User: A nanobody covers a patch of loops, strands and helices on a polyketide cyclase/dehydrase from Pseudomonadota.

Target: MEDVNVSVVRELNAPVDAVWDVVSDFGNVSWAMPGAKVDVIGEGPGMIRRLHMPDGGSVEEVLETRDATARSFSYTIPGDMPMPVSNFRAWVQLEPVGGNGTRVSWNASAKALPGSSGAEGQAIFEGLYGQLIDSLEAHLATV

Starting nanobody: QVQLQESGGGLVQPGGSLRLSCAASGTISRLSILGWYRQAPGKERELVASILNTGFIIYAESVEGRFTISRDNVKNTLYLQMNSLKPEDTAMYYCRDIKTGSWGQGTQVTVSS

Co-folded model of the target and the binder:
């Protein structure tokens, strides 16, 4: 099976602690999916956010690691998902840039199932993460 | 199994418009991502536009601002409005259910003077 590897890197004009406070709150996705129905189960590593999609399906994301010192977290999707991939893992890393900026890295790896390609998966996740970071930037501008 | 049928292709002059439709029949996963792809002669099939299950929309850079993707969830129909068509848009256009990997049979778009 082909590899899917994605890395989207953006620099935001927001302090790293402000960015961290938004993205590390795993159960709160209102900055990315306003009005979405989200079920939150548990707290800390192992917690689940169940995201209800507009068309009635759902995706369960499981927090794997969260490290406030390193300003990184990771998550998996062990169940049904919208892409024909397996072994999905995502991780987010923040780094301060100057006095008031942040470099956001939103990364993922997976295996493309038969009938799909690594390049297709990469293109879709690149688009998704780019828009996700756009939403993050817009949210931070209103805080 | 989902079956996809494209329609709305044809011959148009440069600067013209076409609207493609993709009717989906059968069971579609509620997590499905639908997209439009195209293949020009001698080239690889490429993504043109997609609606993600989050509602986000992705366009290829070459069509952004000219093409508009939309979805009618009641009719299970995906649309591609193509404006300001150029000769380089000439291709076979395919609808795809990205989650299952299903393809339609395609509809030809030809842009020539």
């Amino acid at each position: 099976m082909e590899d899917v590897n994605v890395s989207v890197v953006r620099e935001l004009n927001a302090p790293v602690d402000a960015v961290w406070d938004v993205v590390s709150d795993f159960g709160n996705v209102s900055w990315a999916m306003p009005g979405a129905k989200v079920d939150v189960i548990g707290e800390g590593p192992g917690m689940i956010r169940r995201l209800h999609m507009p068309d009635g399906g759902s995706v369960e994301e499981v927090l794997e690691t969260r490290d406030a010192t390193a300003r990184s977290f990771s998550y998996t999707i062990p169940g049904d998902m919208p892409m024909p991939v397996s072994n999905f893992r995502a991780w987010v890393q923040l780094e301060p840039v100057g006095g008031n900026g942040t470099r956001v890295s939103w990364n993922a790896s997976a295996k493309a199932l038969p009938g799909s390609s690594g390049a297709e998966g990469q293109a879709i996740f690149e688009g998704l993460y780019g828009q996700l970071i756009d939403s993050l930037e817009a949210h931070l501008a209103t805080v | 199994q989902v079956q996809l049928q494209e329609s709305g292709g044809g011959l148009v002059q440069p600067g013209g418009s076409l609207r493609l439709s993709c009717a989906a029949s059968g069971t579609i996963s509620r997590l499905s991502i639908l997209g439009w792809y195209r293949q020009a002669p001698g080239k690889e099939r490429e993504l043109v536009a997609s609606i993600l299950n989050t509602g986000f929309i992705i366009y290829a850079e070459s069509v952004e601002g000219r093409f508009t993707i939309s979805r009618d969830n009641v009719k299970n129909t995906l649309y591609l409005q193509m404006n300001s068509l150029k000769p380089e848009d000439t291709a076979m256009y395919y609808c795809r259910d990205i989650k299952t990997g299903s393809w339609g049979q395609g509809t030809q778009v030809t842009v020539s003077s």

What is that surface like?

Advisor: It mixes greasy methionine, proline, isoleucine and leucine side chains with acidic ones such as the target's D55, D80 and E120. Every structure and outcome here is a computed prediction, with nothing measured. Numbering runs sequentially along each chain, without an antibody scheme. Each mutant is compared with the working design, the best so far, beginning with your nanobody.

User: Does I33->P in CDR1 strengthen or weaken the complex?

Advisor: It is predicted to weaken it greatly. The binder's I33 rests on the target's P82 and M83, and the mutant has no reliable pose. Proline may disturb the backbone while offering less reach toward that greasy pair.

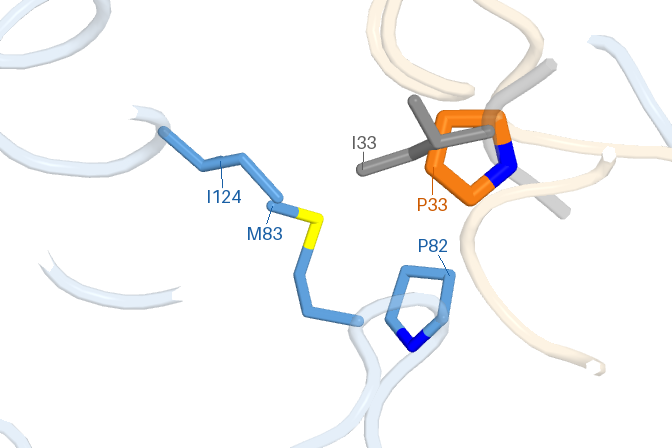
I33->P beside the target's P82, M83 and I124, with the old side chain gray, the new one orange and target residues blue. The close-ups each come from a single predicted structure, whose polar contacts are dashed; the text counts only contacts that most of the models share.

User: Is R96->L in CDR3 worth pursuing?

Advisor: No, predicted binding is far worse. The binder's R96 forms a salt bridge with the target's E120 and a hydrogen bond to its G115 backbone. Leucine can make neither, which may be why no convincing complex emerges.

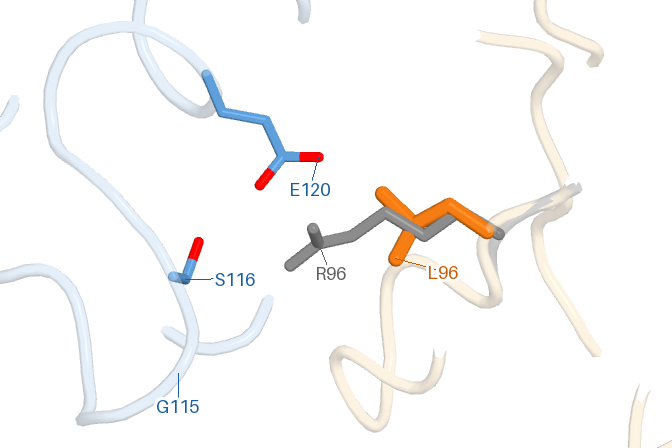
R96->L overlaid on the earlier pose, near the target's G115, S116 and E120.

User: With F56->V in CDR2, is binding increased, decreased or unchanged?

Advisor: Decreased, by prediction. The binder's F56 lies against the target's helical L128. The mutant's placement is uncertain, but valine is plausibly too short to replace the ring.

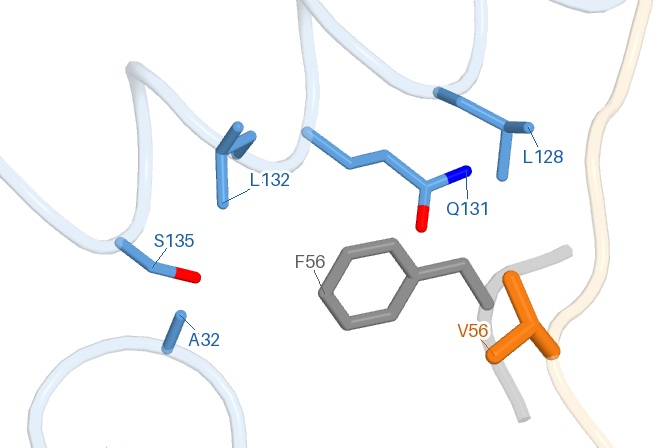
F56->V near the target's L128, Q131 and L132.

User: Should I expect K99->V in CDR3 to leave binding intact or change it?

Advisor: Expect a large change for the worse. The binder's K99 pairs with the target's D80 and hydrogen-bonds to its M81 backbone. Valine lacks the charged tip for either, and no dependable pose remains.

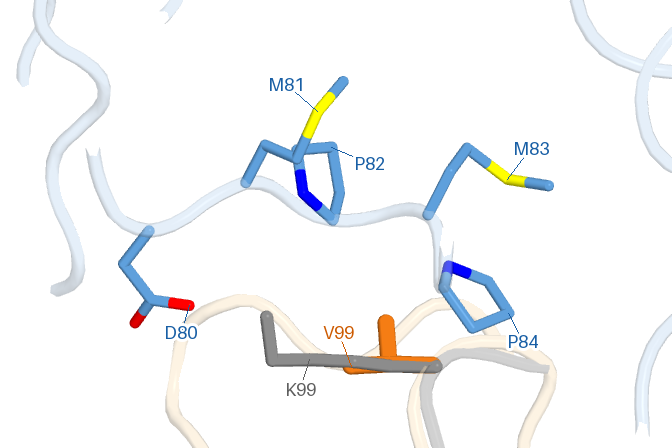
K99->V overlaid on the earlier pose, near the target's D80, M81 and P82.

User: Does L31->K in CDR1 keep, gain or lose binding?

Advisor: It is predicted to lose a great deal. The binder's L31 nestles between the target's G57 to V59 strand and D80 to P82 loop. The mutant cannot be placed with confidence; burying a charge there is probably costly, even with the target's D80 nearby.

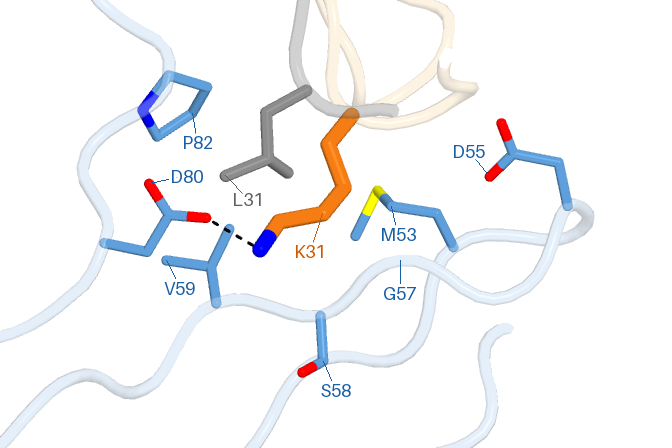
L31->K among the target's S58, V59, D80 and P82.

User: Does I33->R help or hurt?

Advisor: It hurts badly in the prediction, leaving no trustworthy pose. The target's P82 and M83, which the isoleucine covers, offer arginine no opposite charge. Together with the proline result, this suggests isoleucine's shape and greasiness both matter.

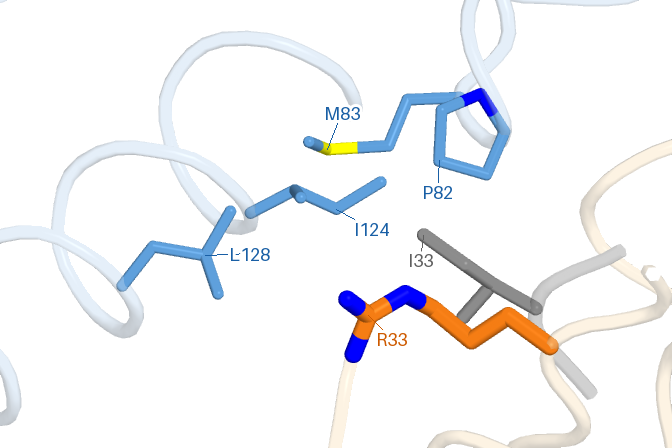
I33->R near the target's P82, M83 and I124.

User: Is the complex stronger or weaker with L52->W in CDR2?

Advisor: Neither; predicted binding is about the same, so the leucine stays. The binder's L52 only grazes the target's L128, whereas tryptophan lies against its P82, M83 and L128. The binder's N53 also gains a hydrogen bond to the target's D55. Why these additions bring no benefit is unclear.

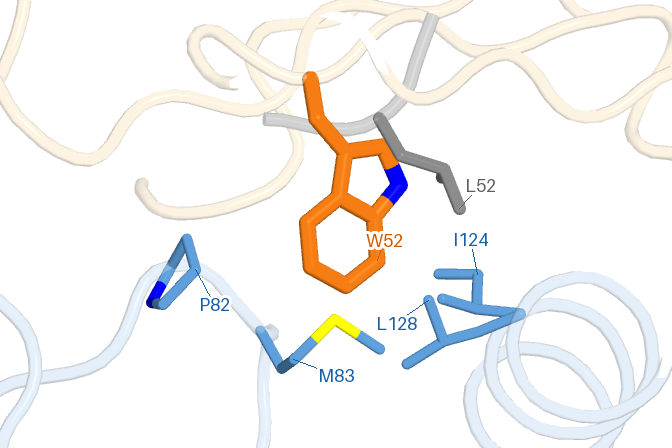
L52->W beside the target's P82, M83 and L128.

User: Is R96->Y worth taking further?

Advisor: No, it is predicted to bind far worse, with no settled pose. Tyrosine can donate a hydrogen bond, but cannot replace the salt bridge to the target's E120. As with leucine, losing arginine's long, positive side chain seems the likely cause.

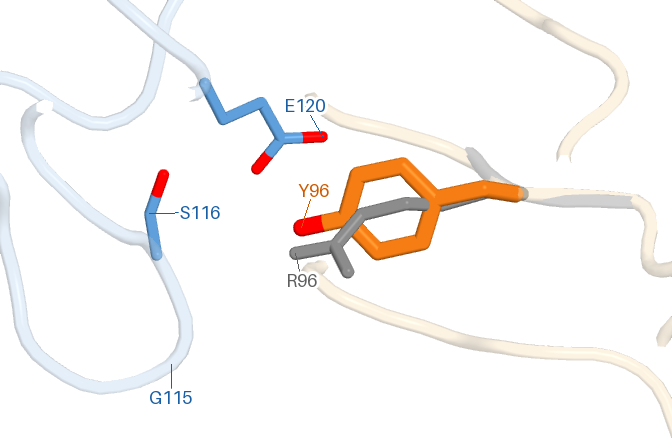
R96->Y overlaid on the earlier pose, near the target's G115, S116 and E120.

User: How would you classify the effect of R30->D in CDR1 on binding?

Advisor: Predicted binding is increased, and D30 joins the working design. The binder's R30 touches the target's D55 and G56 without forming a salt bridge; aspartate touches the target's G57 instead. Elsewhere, the binder's R71 now pairs with the target's D55 and its F56 reaches the target's L132, though its L31 leaves the target's S58. The benefit may be indirect, with removal of one arginine letting another engage the acid.

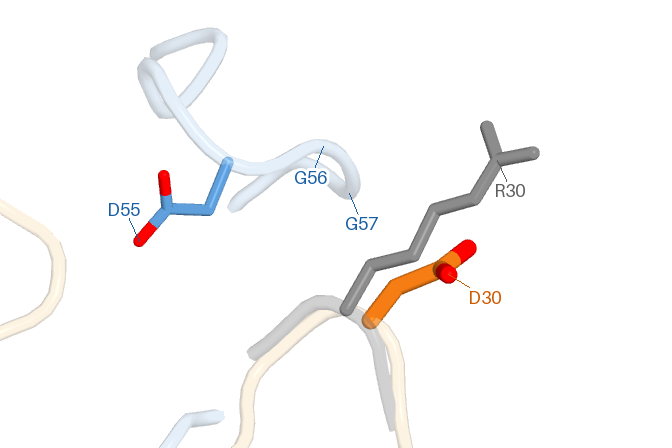
R30->D beside the target's D55, G56 and G57.

User: Should I expect G55->F in CDR2 to change binding?

Advisor: Yes, expect a large change for the better, so F55 is carried forward. The binder's glycine has no lasting contact, while phenylalanine settles against the target's M33, P34 and P54. Covering this unused hydrophobic patch probably explains the gain. Its neighbours shift too: the binder's L52 trades the target's L128 for P82, and its N53 moves from the target's M53 and P82 to P54.

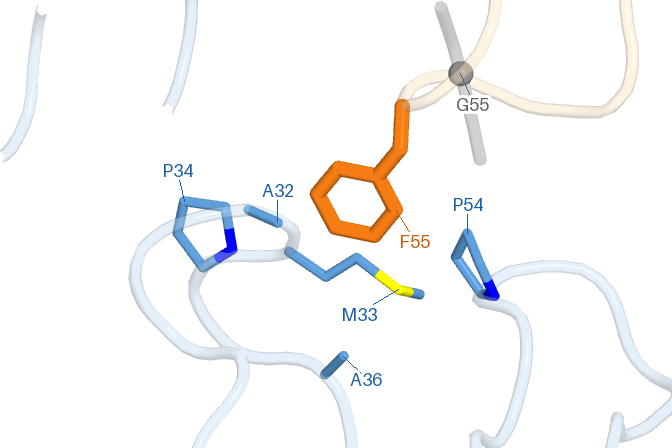
G55->F beside the target's M33, P34 and P54.

User: Is N53->M in CDR2 likely to keep, gain or lose binding?

Advisor: It is predicted to lose heavily. The binder's N53 sits on the target's P54, and methionine contacts the target's M53 instead. The binder's F55 slips from the target's P34 toward A36, its L31 loses the target's V59, and its D30 approaches the like-charged target D55. The longer side chain seems to unsettle both binder loops.

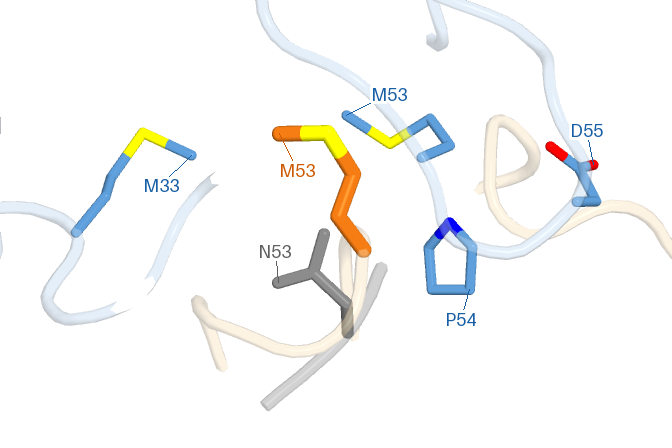
N53->M near the target's M53, P54 and D55.

User: Does L31->F help or hurt?

Advisor: It helps predicted binding, and F31 enters the working design. At this stage the binder's leucine touches the target's S58, V59, D80 and P82. Phenylalanine keeps these and adds M53, G57 and M81, apparently filling the hollow better. The binder's I33 also gains a backbone-to-backbone hydrogen bond with the target's P82, although its I98 loses the target's M83.

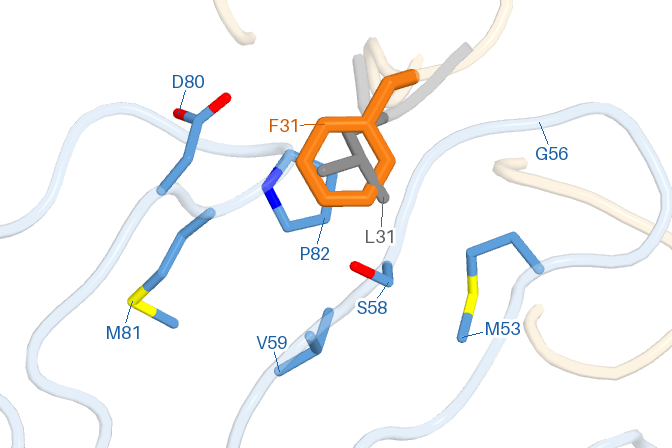
L31->F among the target's M53, S58, V59, D80, M81 and P82.

User: Does N53->T strengthen or weaken the complex?

Advisor: It weakens the modelled complex greatly. Threonine still touches the target's P54, but the binder's I33, F55 and F56 lose the target's P82, P54 and M53 respectively. The binder's D30 again nears the target's D55. Asparagine may hold the loop in a shape that even a small substitute cannot.

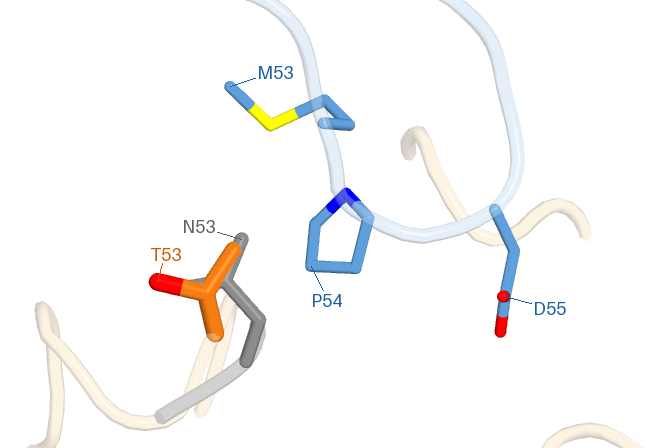
N53->T near the target's M53, P54 and D55.

User: Is N53->R worth pursuing?

Advisor: No, it is expected to bind far worse. Arginine gives up the target's P54 for a salt bridge with D55 and a hydrogen bond to that residue's backbone. Meanwhile the binder's F31 loses the target's D80, and its I33 loses the backbone bond to the target's P82. As with the other replacements here, disturbed neighbours seem to outweigh any local contact.

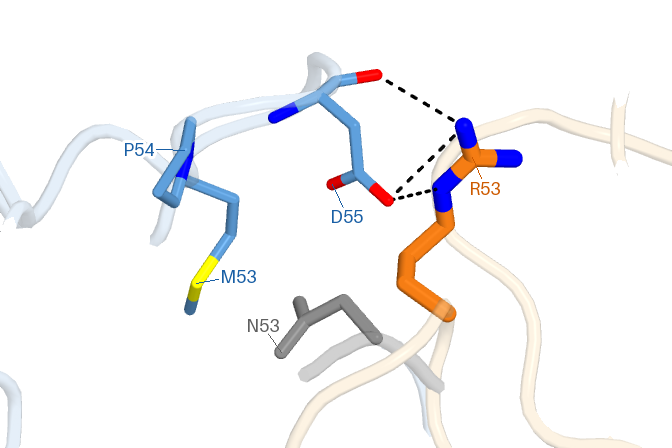
N53->R near the target's M53, P54 and D55.

User: Is binding increased, decreased or unchanged by I98->F in CDR3?

Advisor: Sharply decreased, in the prediction. The binder's I98 touches the target's I124, and phenylalanine adds M83 and E120. However, the binder's K99 loses its hydrogen bond to the target's M81 backbone, and its L52 leaves the target's M53. The ring may wedge the surfaces apart.

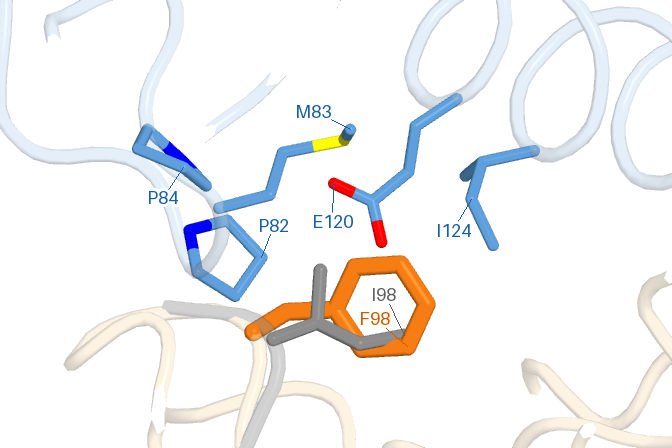
I98->F beside the target's M83, E120 and I124.

User: Should I expect F31->Y to leave binding intact?

Advisor: No, expect a change for the worse. Tyrosine hydrogen-bonds to the target's S58 and D80 backbones but gives up phenylalanine's contacts with G57 and V59. The binder's L52 also loses the target's M53. The new bonds probably do not repay burying a hydroxyl and loosening the packing.

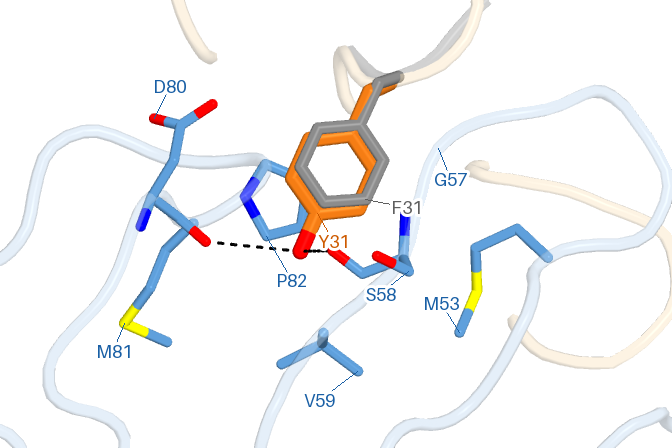
F31->Y among the target's G57, S58, V59 and D80.

User: Does I33->W keep, gain or lose binding?

Advisor: It is predicted to lose binding. Tryptophan still covers the target's P82 and M83 and reaches I124, but isoleucine's backbone bond to P82 disappears. The binder's I98 and L52 lose the target's I124 and M53 respectively, which suggests crowding.

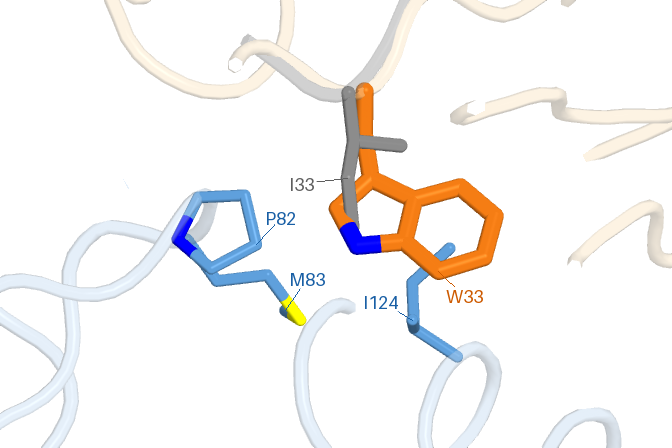
I33->W beside the target's P82, M83 and I124.

User: Which design is best overall?

Advisor: The one carrying R30->D, L31->F and G55->F. Its modelled interface is confident, and its predicted binding is far better than the starting nanobody's.

Final nanobody: QVQLQESGGGLVQPGGSLRLSCAASGTISDFSILGWYRQAPGKERELVASILNTFFIIYAESVEGRFTISRDNVKNTLYLQMNSLKPEDTAMYYCRDIKTGSWGQGTQVTVSS

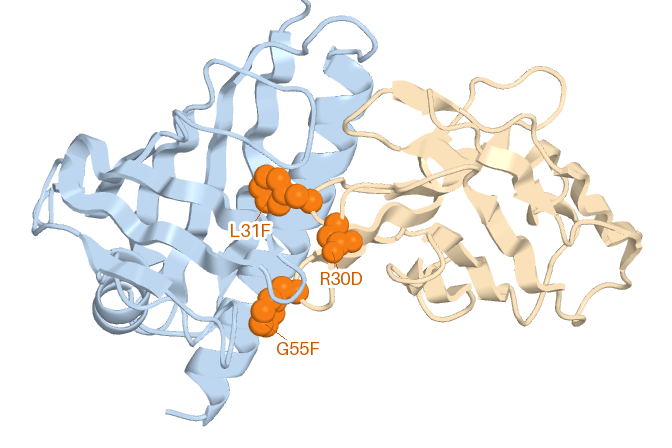
The whole final complex, with the target pale blue, the binder pale orange and side chains that differ from the start as orange spheres.

User: What does this target want from a binder?

Advisor: The predictions favor well-fitted hydrophobic side chains flanked by specific charges. Binder position 31 prefers phenylalanine between the target's V59 strand and P82 loop. Position 55 gains most from phenylalanine over the target's M33, P34 and P54, and position 56 prefers its ring to valine against the target's L128. Binder positions 33 and 98 favor isoleucine, against the target's P82 and M83 and its I124 respectively.

The binder's R96 and K99 are favored as partners for the target's E120 and D80. Binder position 53 prefers asparagine to every replacement tried, and position 30 prefers aspartate to arginine. The binder's Y37, I57 and I58 also touch the target's helical face, but their importance is untested.

The predictions argue against a charge or hydroxyl at binder position 31, proline or arginine at 33, aromatic bulk at 33 or 98, and removing the positive charge at 96 or 99. A new contact is a poor guide by itself when it costs neighbouring residues theirs.